# Reading a nanobody interface on a RelE/ParE family toxin

The surface covered by this nanobody is mostly helical, with a short stretch of strand and a loop at its margins, and it mixes hydrophobic side chains with many charged ones. It belongs to a type II toxin-antitoxin system RelE/ParE family toxin from Polyangium, of which the sequence may be a single domain. All structures and changes in binding described here came from computation, not experiment.

Target: MRVELLSEARSELQAAAHWYDEQQPGLGDEFVGAVSRVIESVRKTPAAFPVWPGTEGGPTLIRRALVDRFPYAVAFEVHAECVLVLGIPHTRRHPLYWFKRAF

Starting nanobody: QVQLVESGGGLVQPGGSLRLSCVDSRSNFILYDSNWYRQAPGKERELVAALANYRSTNYADSVKGRFTISRDNAKNTVYLQMRDLKPEDTAVYYCNLENRISDEPDPWGQGTQVTVSS

Predicted complex (target, then binder):
Amino acid sequence: MRVELLSEARSELQAAAHWYDEQQPGLGDEFVGAVSRVIESVRKTPAAFPVWPGTEGGPTLIRRALVDRFPYAVAFEVHAECVLVLGIPHTRRHPLYWFKRAF
Amino acid sequence: QVQLVESGGGLVQPGGSLRLSCVDSRSNFILYDSNWYRQAPGKERELVAALANYRSTNYADSVKGRFTISRDNAKNTVYLQMRDLKPEDTAVYYCNLENRISDEPDPWGQGTQVTVSS
């Protein structure tokens, strides 16, 4: 099963990684690594991850996977042939701003 | 379908410079580590440069200080800046992206020819 990122999710990942690297050289790579590990877990067992609270009224099941050591989450849907990542939001900012991407 | 497209090669005099590019159309490009390899006629393909996203680079001793690997995640592109080129750098250059989170191997592209001669 392949993993695809929406353009907004790619932009969020890139922006966060760049910001962390500006704070401390190498921290951006640690962040990308943590996201990559979470995405691999999602790819293997996507149904093991809970539905994102507050998104139950949408057209699809949107699930949440927390990123280790960083205050970020991966918002994703499961399709027949791929996992679609809708966003990589900061857990303490603007909840569900990415939810409209599911429509 | 994965398509890695290398470009930027050519004929150059010793001491010259070239910048190679490798474009990948996949949406998860940012999750890959980047490598450049080269293969001279009659020789095995060898690693030239590696870049682990935002982290450390690794270079073959023969190119250290002359070649620089970089990437532009917005353009899904990996670069190899080659300076002070020598006849020994003559080879077909290939990019290769390592996926840290999938066991699907990337296919090799066609490569781009670099020829260094006076």

Residues are numbered sequentially along each chain, without an antibody numbering scheme. Every substitution was made in the binder, and each candidate was compared with the running best, initially the starting nanobody.

## 1. I30T

In CDR1, I30 rested against target L13 and Q14. The threonine candidate ranked worse. The model could not place it reliably, perhaps because a smaller, more polar side chain covered the target's leucine poorly.

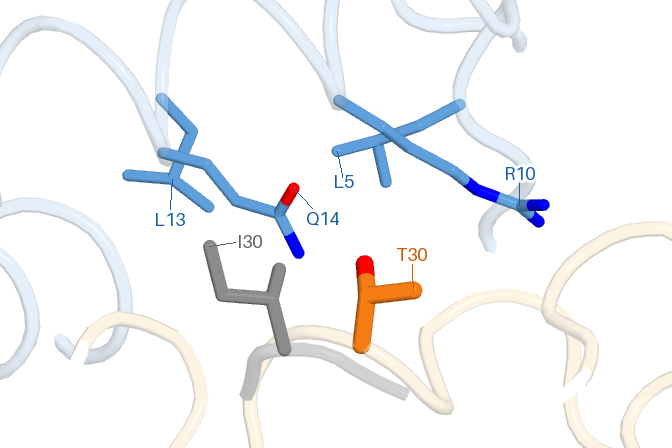
I30T beside target L5, R10, L13 and Q14, with the old side chain gray, the new one orange and target residues blue. In every panel, a dashed line is a polar contact in that particular model; some don't hold up in repeat predictions, and the text doesn't count them.

## 2. R55G

R55, in CDR2, touched target D29 and hydrogen-bonded to it through the backbone. Glycine was predicted to be deleterious, and no dependable pose emerged. Removing the arginine may have cost a favorable charge near the aspartate and loosened the loop.

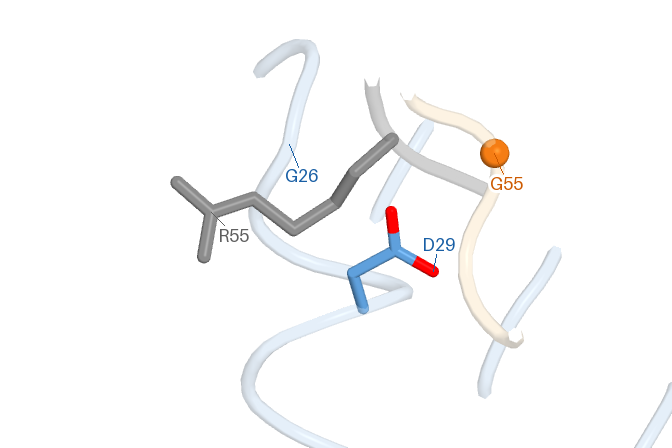
R55G laid onto the earlier pose, near target G26 and D29.

## 3. N28Y

N28 of CDR1 only grazed target V3 and L5. With tyrosine there, the nanobody was less likely to bind, by the model. Its placement was uncertain, and such slight original contacts did not explain the loss.

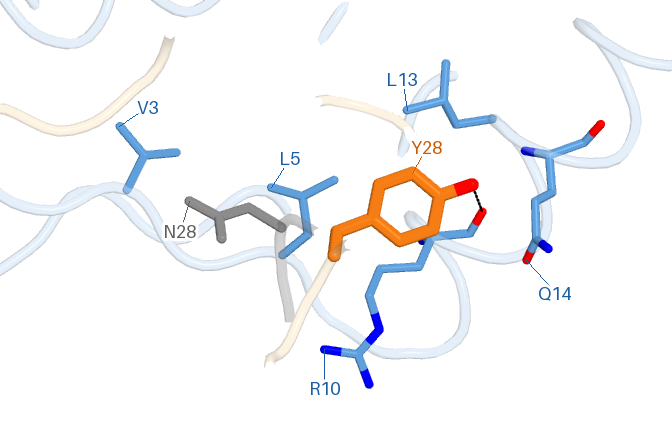
N28Y with target V3, L5, R10, L13 and Q14.

## 4. Y54F

Y54, in CDR2, lay against target A17, D29 and V32, with a backbone hydrogen bond to D29. Phenylalanine ranked better, and this candidate became the running best.

The ring kept A17, D29 and the backbone bond, left V32, and reached target H18, D21 and G28. Binder A52 now touched D29, and binder R55 formed a salt bridge with D21. Dropping the hydroxyl probably let the ring settle against the helices without a polar group to accommodate.

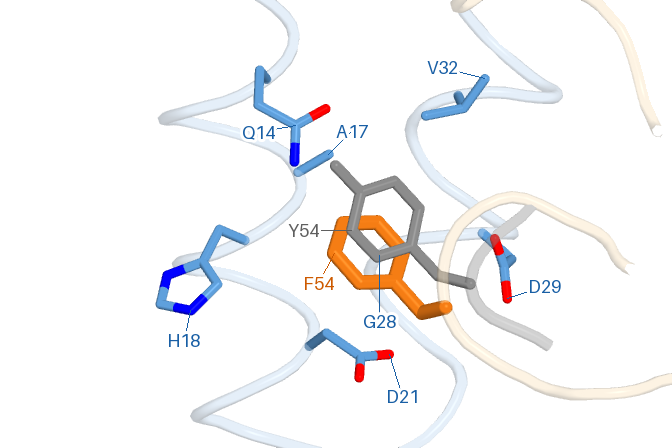
Y54F among target Q14, A17, H18, D21, G28, D29 and V32.

## 5. I30T

The threonine substitution was repeated with F54 in place, where I30 still met target L13 and Q14. It ranked far worse, again without a trustworthy pose. The result in both backgrounds suggested a need for hydrophobic bulk here.

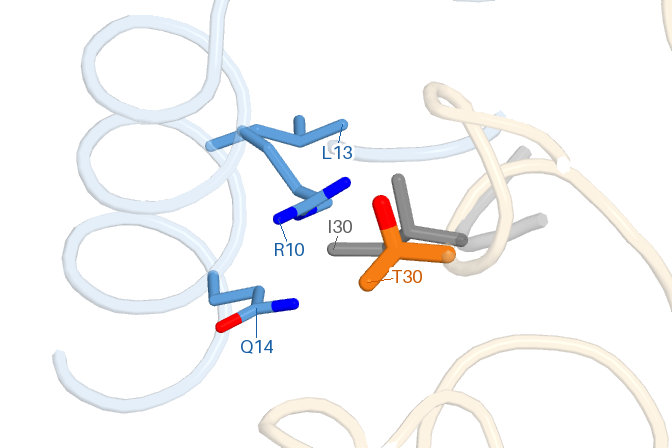
I30T near target R10, L13 and Q14.

## 6. S27W

S27 in CDR1 hydrogen-bonded to target E4 and the backbone of L5, and touched L5 and R10. Tryptophan was predicted to be neutral and was not kept. The nanobody took a different pose, in which W27 made no consistent target contact, so this was no evidence that tryptophan fitted the serine's site.

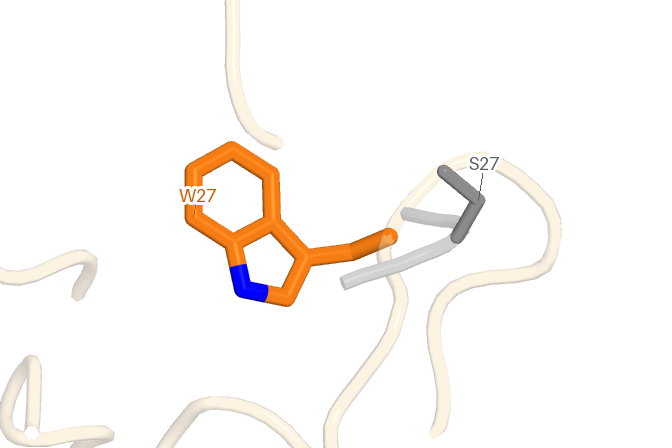
S27W with the old binder laid onto the new pose and no target residue close enough to draw.

## 7. R55G

In the running best, R55 paired with target D21, touched P25 and bonded to D29 through the backbone. Glycine made binding far less likely, by the model, and left the pose unresolved. The larger penalty this time was consistent with the arginine now having a salt bridge to lose.

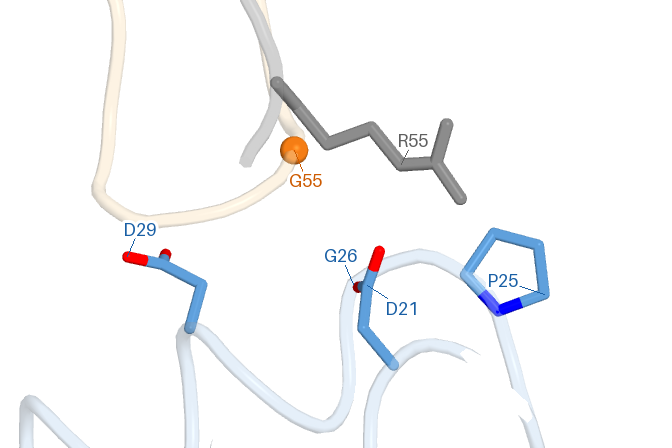
R55G beside target D21, P25, G26 and D29.

## 8. D103W

D103, in CDR3, formed a salt bridge with target R43. The tryptophan candidate ranked far worse.

W103 merely brushed target E40 and R43. Also lost were the bond from binder S27 to E4 and the contacts of binder A52 with D29 and binder I101 with I39. A bulky, uncharged ring was apparently a poor replacement for a charge pair, and it seemed to unsettle distant contacts too.

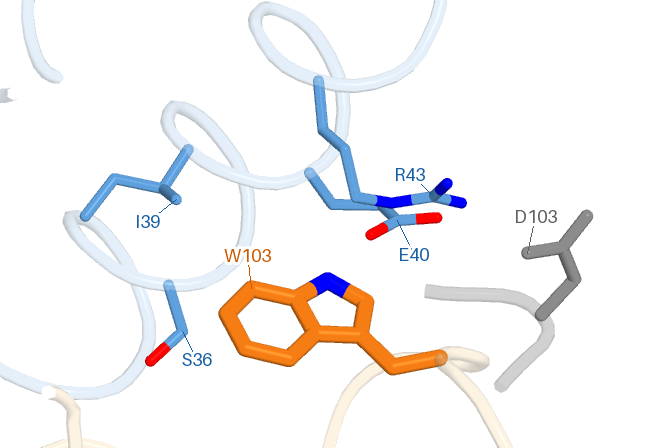
D103W with target S36, I39, E40 and R43.

## 9. S27A

Alanine removed the hydroxyl from S27, which bonded to target E4 and the L5 backbone. This was predicted to be strongly deleterious, and no reliable complex was found. The hydroxyl probably helped anchor this pose on the strand, whereas the tryptophan candidate may have escaped the penalty by binding differently.

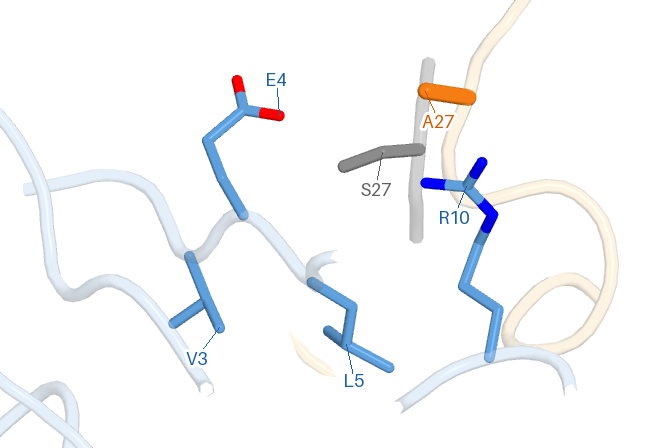
S27A next to target V3, E4, L5 and R10.

## 10. F54P

F54 touched target A17, H18, D21, G28 and D29, and its backbone bonded to D29. Proline ranked far worse, with no convincing placement. It lacks an amide hydrogen and restricts the backbone, so it may have disrupted that bond or the shape of CDR2.

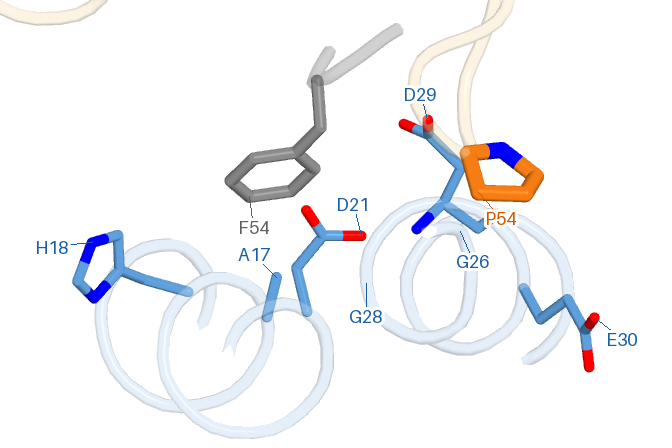
F54P laid onto the earlier pose, with target A17, H18, D21, G26, G28, D29 and E30.

## 11. F54V

Valine replaced the same ring, which spanned the target from A17 and H18 to D29. The candidate ranked about the same, and F54 stayed.

V54 gave up A17 and H18 but retained D21, G28, D29 and the backbone bond. Binder N53 gained target V32, binder I101 traded I39 for R37, and binder S102 bonded to E40. An aromatic ring thus seemed dispensable, though these gains may have offset its loss.

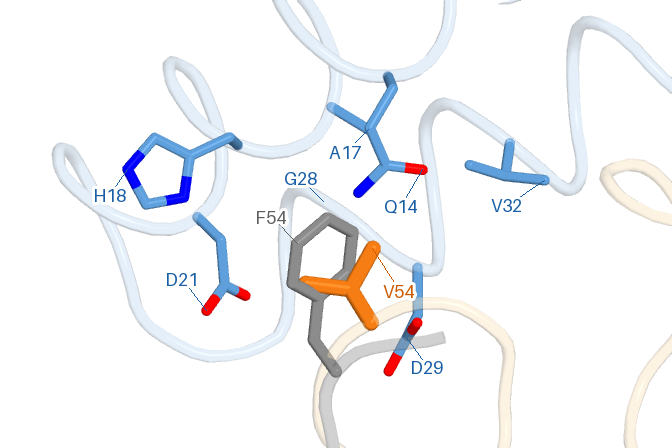
F54V among target Q14, A17, H18, D21, G28, D29 and V32.

## 12. I101F

I101, in CDR3, sat against target S36, I39 and E40. Phenylalanine was predicted to be beneficial, making Y54F/I101F the running best.

F101 lay along target G33, S36 and R37. Glycine leaves an open patch on a helix, which plausibly suited a flat ring. Binder S102 gained a hydrogen bond to E40, and binder D103 a salt bridge with K44. The gain came despite D103 approaching the like-charged E40 and binder S27 losing its bond to E4.

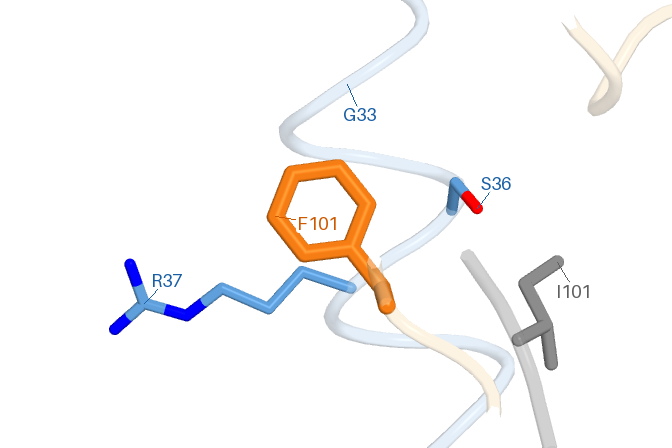
I101F by target G33, S36 and R37, with the old binder laid onto the new pose.

## 13. N53F

N53 of CDR2 made a backbone hydrogen bond to target D29. By the model, the phenylalanine candidate was far less likely to bind, and its pose was uncertain. A backbone bond need not depend on the side chain, so crowding or a distorted loop was a plausible cause.

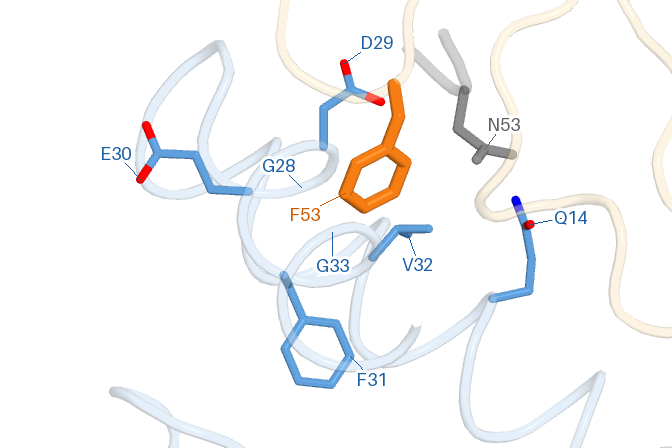
N53F laid onto the earlier pose, near target Q14 and G28 through G33.

## 14. F54Y

This substitution restored the hydroxyl to F54, whose ring touched target A17, H18, D21, G28 and D29. The candidate ranked worse.

Y54 kept those contacts and added a hydrogen bond to H18, while binder N53 reached V32 and binder S56 bonded to D29. However, binder A52 and the N53 backbone lost D29, and binder R55 lost P25. Accommodating the hydroxyl apparently cost the loop more than the new bonds returned.

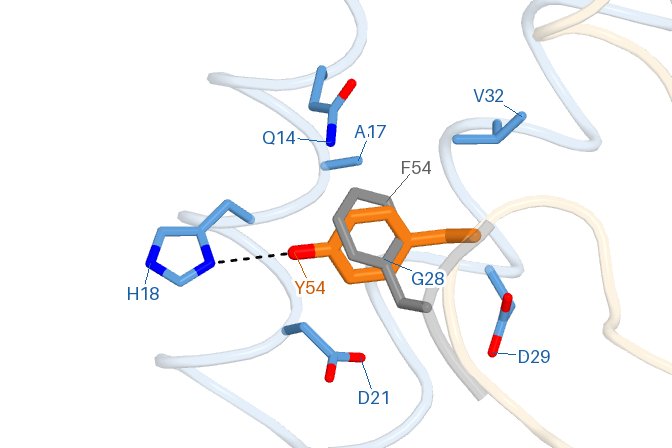
F54Y with target Q14, A17, H18, D21, G28, D29 and V32, the old binder laid onto the new pose.

## 15. R55L

R55 still held its salt bridge to target D21, its contact with P25 and its backbone bond to D29. Leucine was predicted to be strongly deleterious and yielded no credible pose. Together with the glycine candidates, this suggested that the acidic site wanted arginine's charge and reach, which hydrophobic bulk could not replace.

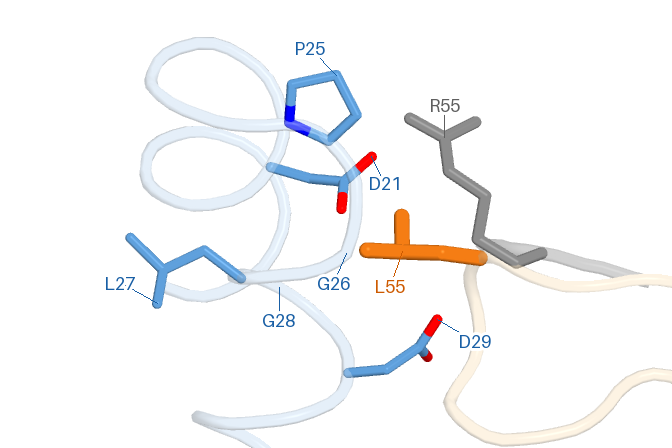
R55L laid onto the earlier pose, beside target D21 and P25 through D29.

## 16. A52S

A52, in CDR2, touched target D29. Serine left the ranking essentially unchanged and was not carried forward. S52 hydrogen-bonded to D29, but the backbone bond from binder R55 to that residue disappeared, so one interaction may simply have replaced another.

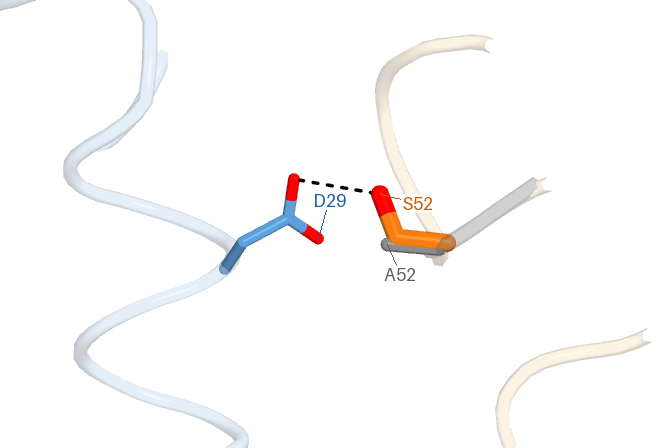
A52S next to target D29.

## 17. L31Q

L31 of CDR1 nestled against target S36 and I39. Glutamine ranked far worse, and the model could not settle on a pose. A polar amide probably made a poor partner for the target's isoleucine.

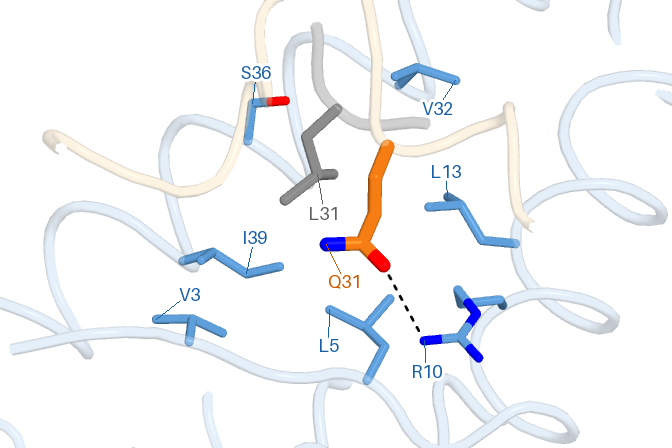
L31Q with target V3, L5, R10, L13, V32, S36 and I39.

## What this target wants

The best design overall was Y54F/I101F, which ranked far better than the start, with moderate confidence in its predicted interface.

Final nanobody: QVQLVESGGGLVQPGGSLRLSCVDSRSNFILYDSNWYRQAPGKERELVAALANFRSTNYADSVKGRFTISRDNAKNTVYLQMRDLKPEDTAVYYCNLENRFSDEPDPWGQGTQVTVSS

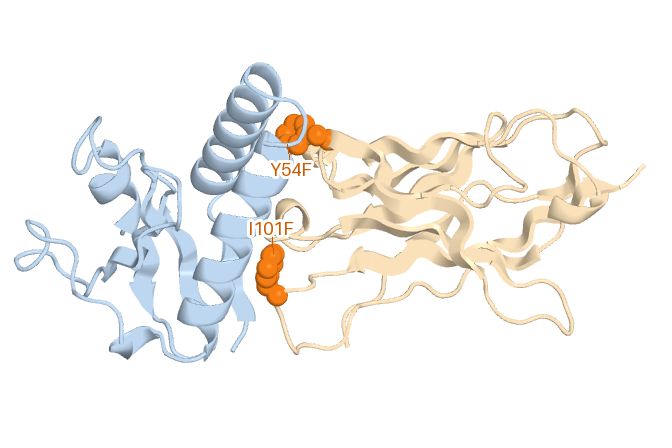
The final complex, target pale blue and binder pale orange, with side chains that differ from the start as orange spheres.

In CDR1, the predictions favored hydrophobic residues at 30 and 31, facing target L13 and I39, and serine at 27 to bond with the L5 backbone in this pose.

In CDR2, they favored a backbone able to hydrogen-bond to target D29, a small residue at 52, and arginine at 55 opposite target D21. Position 54 preferred a nonpolar side chain, with phenylalanine and valine ranking alike.

In CDR3, they favored phenylalanine at 101 over target G33, S36 and R37, and aspartate at 103 facing R43 and K44. Binder E104 also paired with R43, and framework N73 bonded to target Q14, but neither was varied.

The predictions argued against polar replacements at 30 and 31, alanine at 27, large rings at 28, 53 and 103, proline or tyrosine at 54, and uncharged replacements at 55. An added hydrogen bond was not enough to improve a candidate when neighboring contacts were lost with it.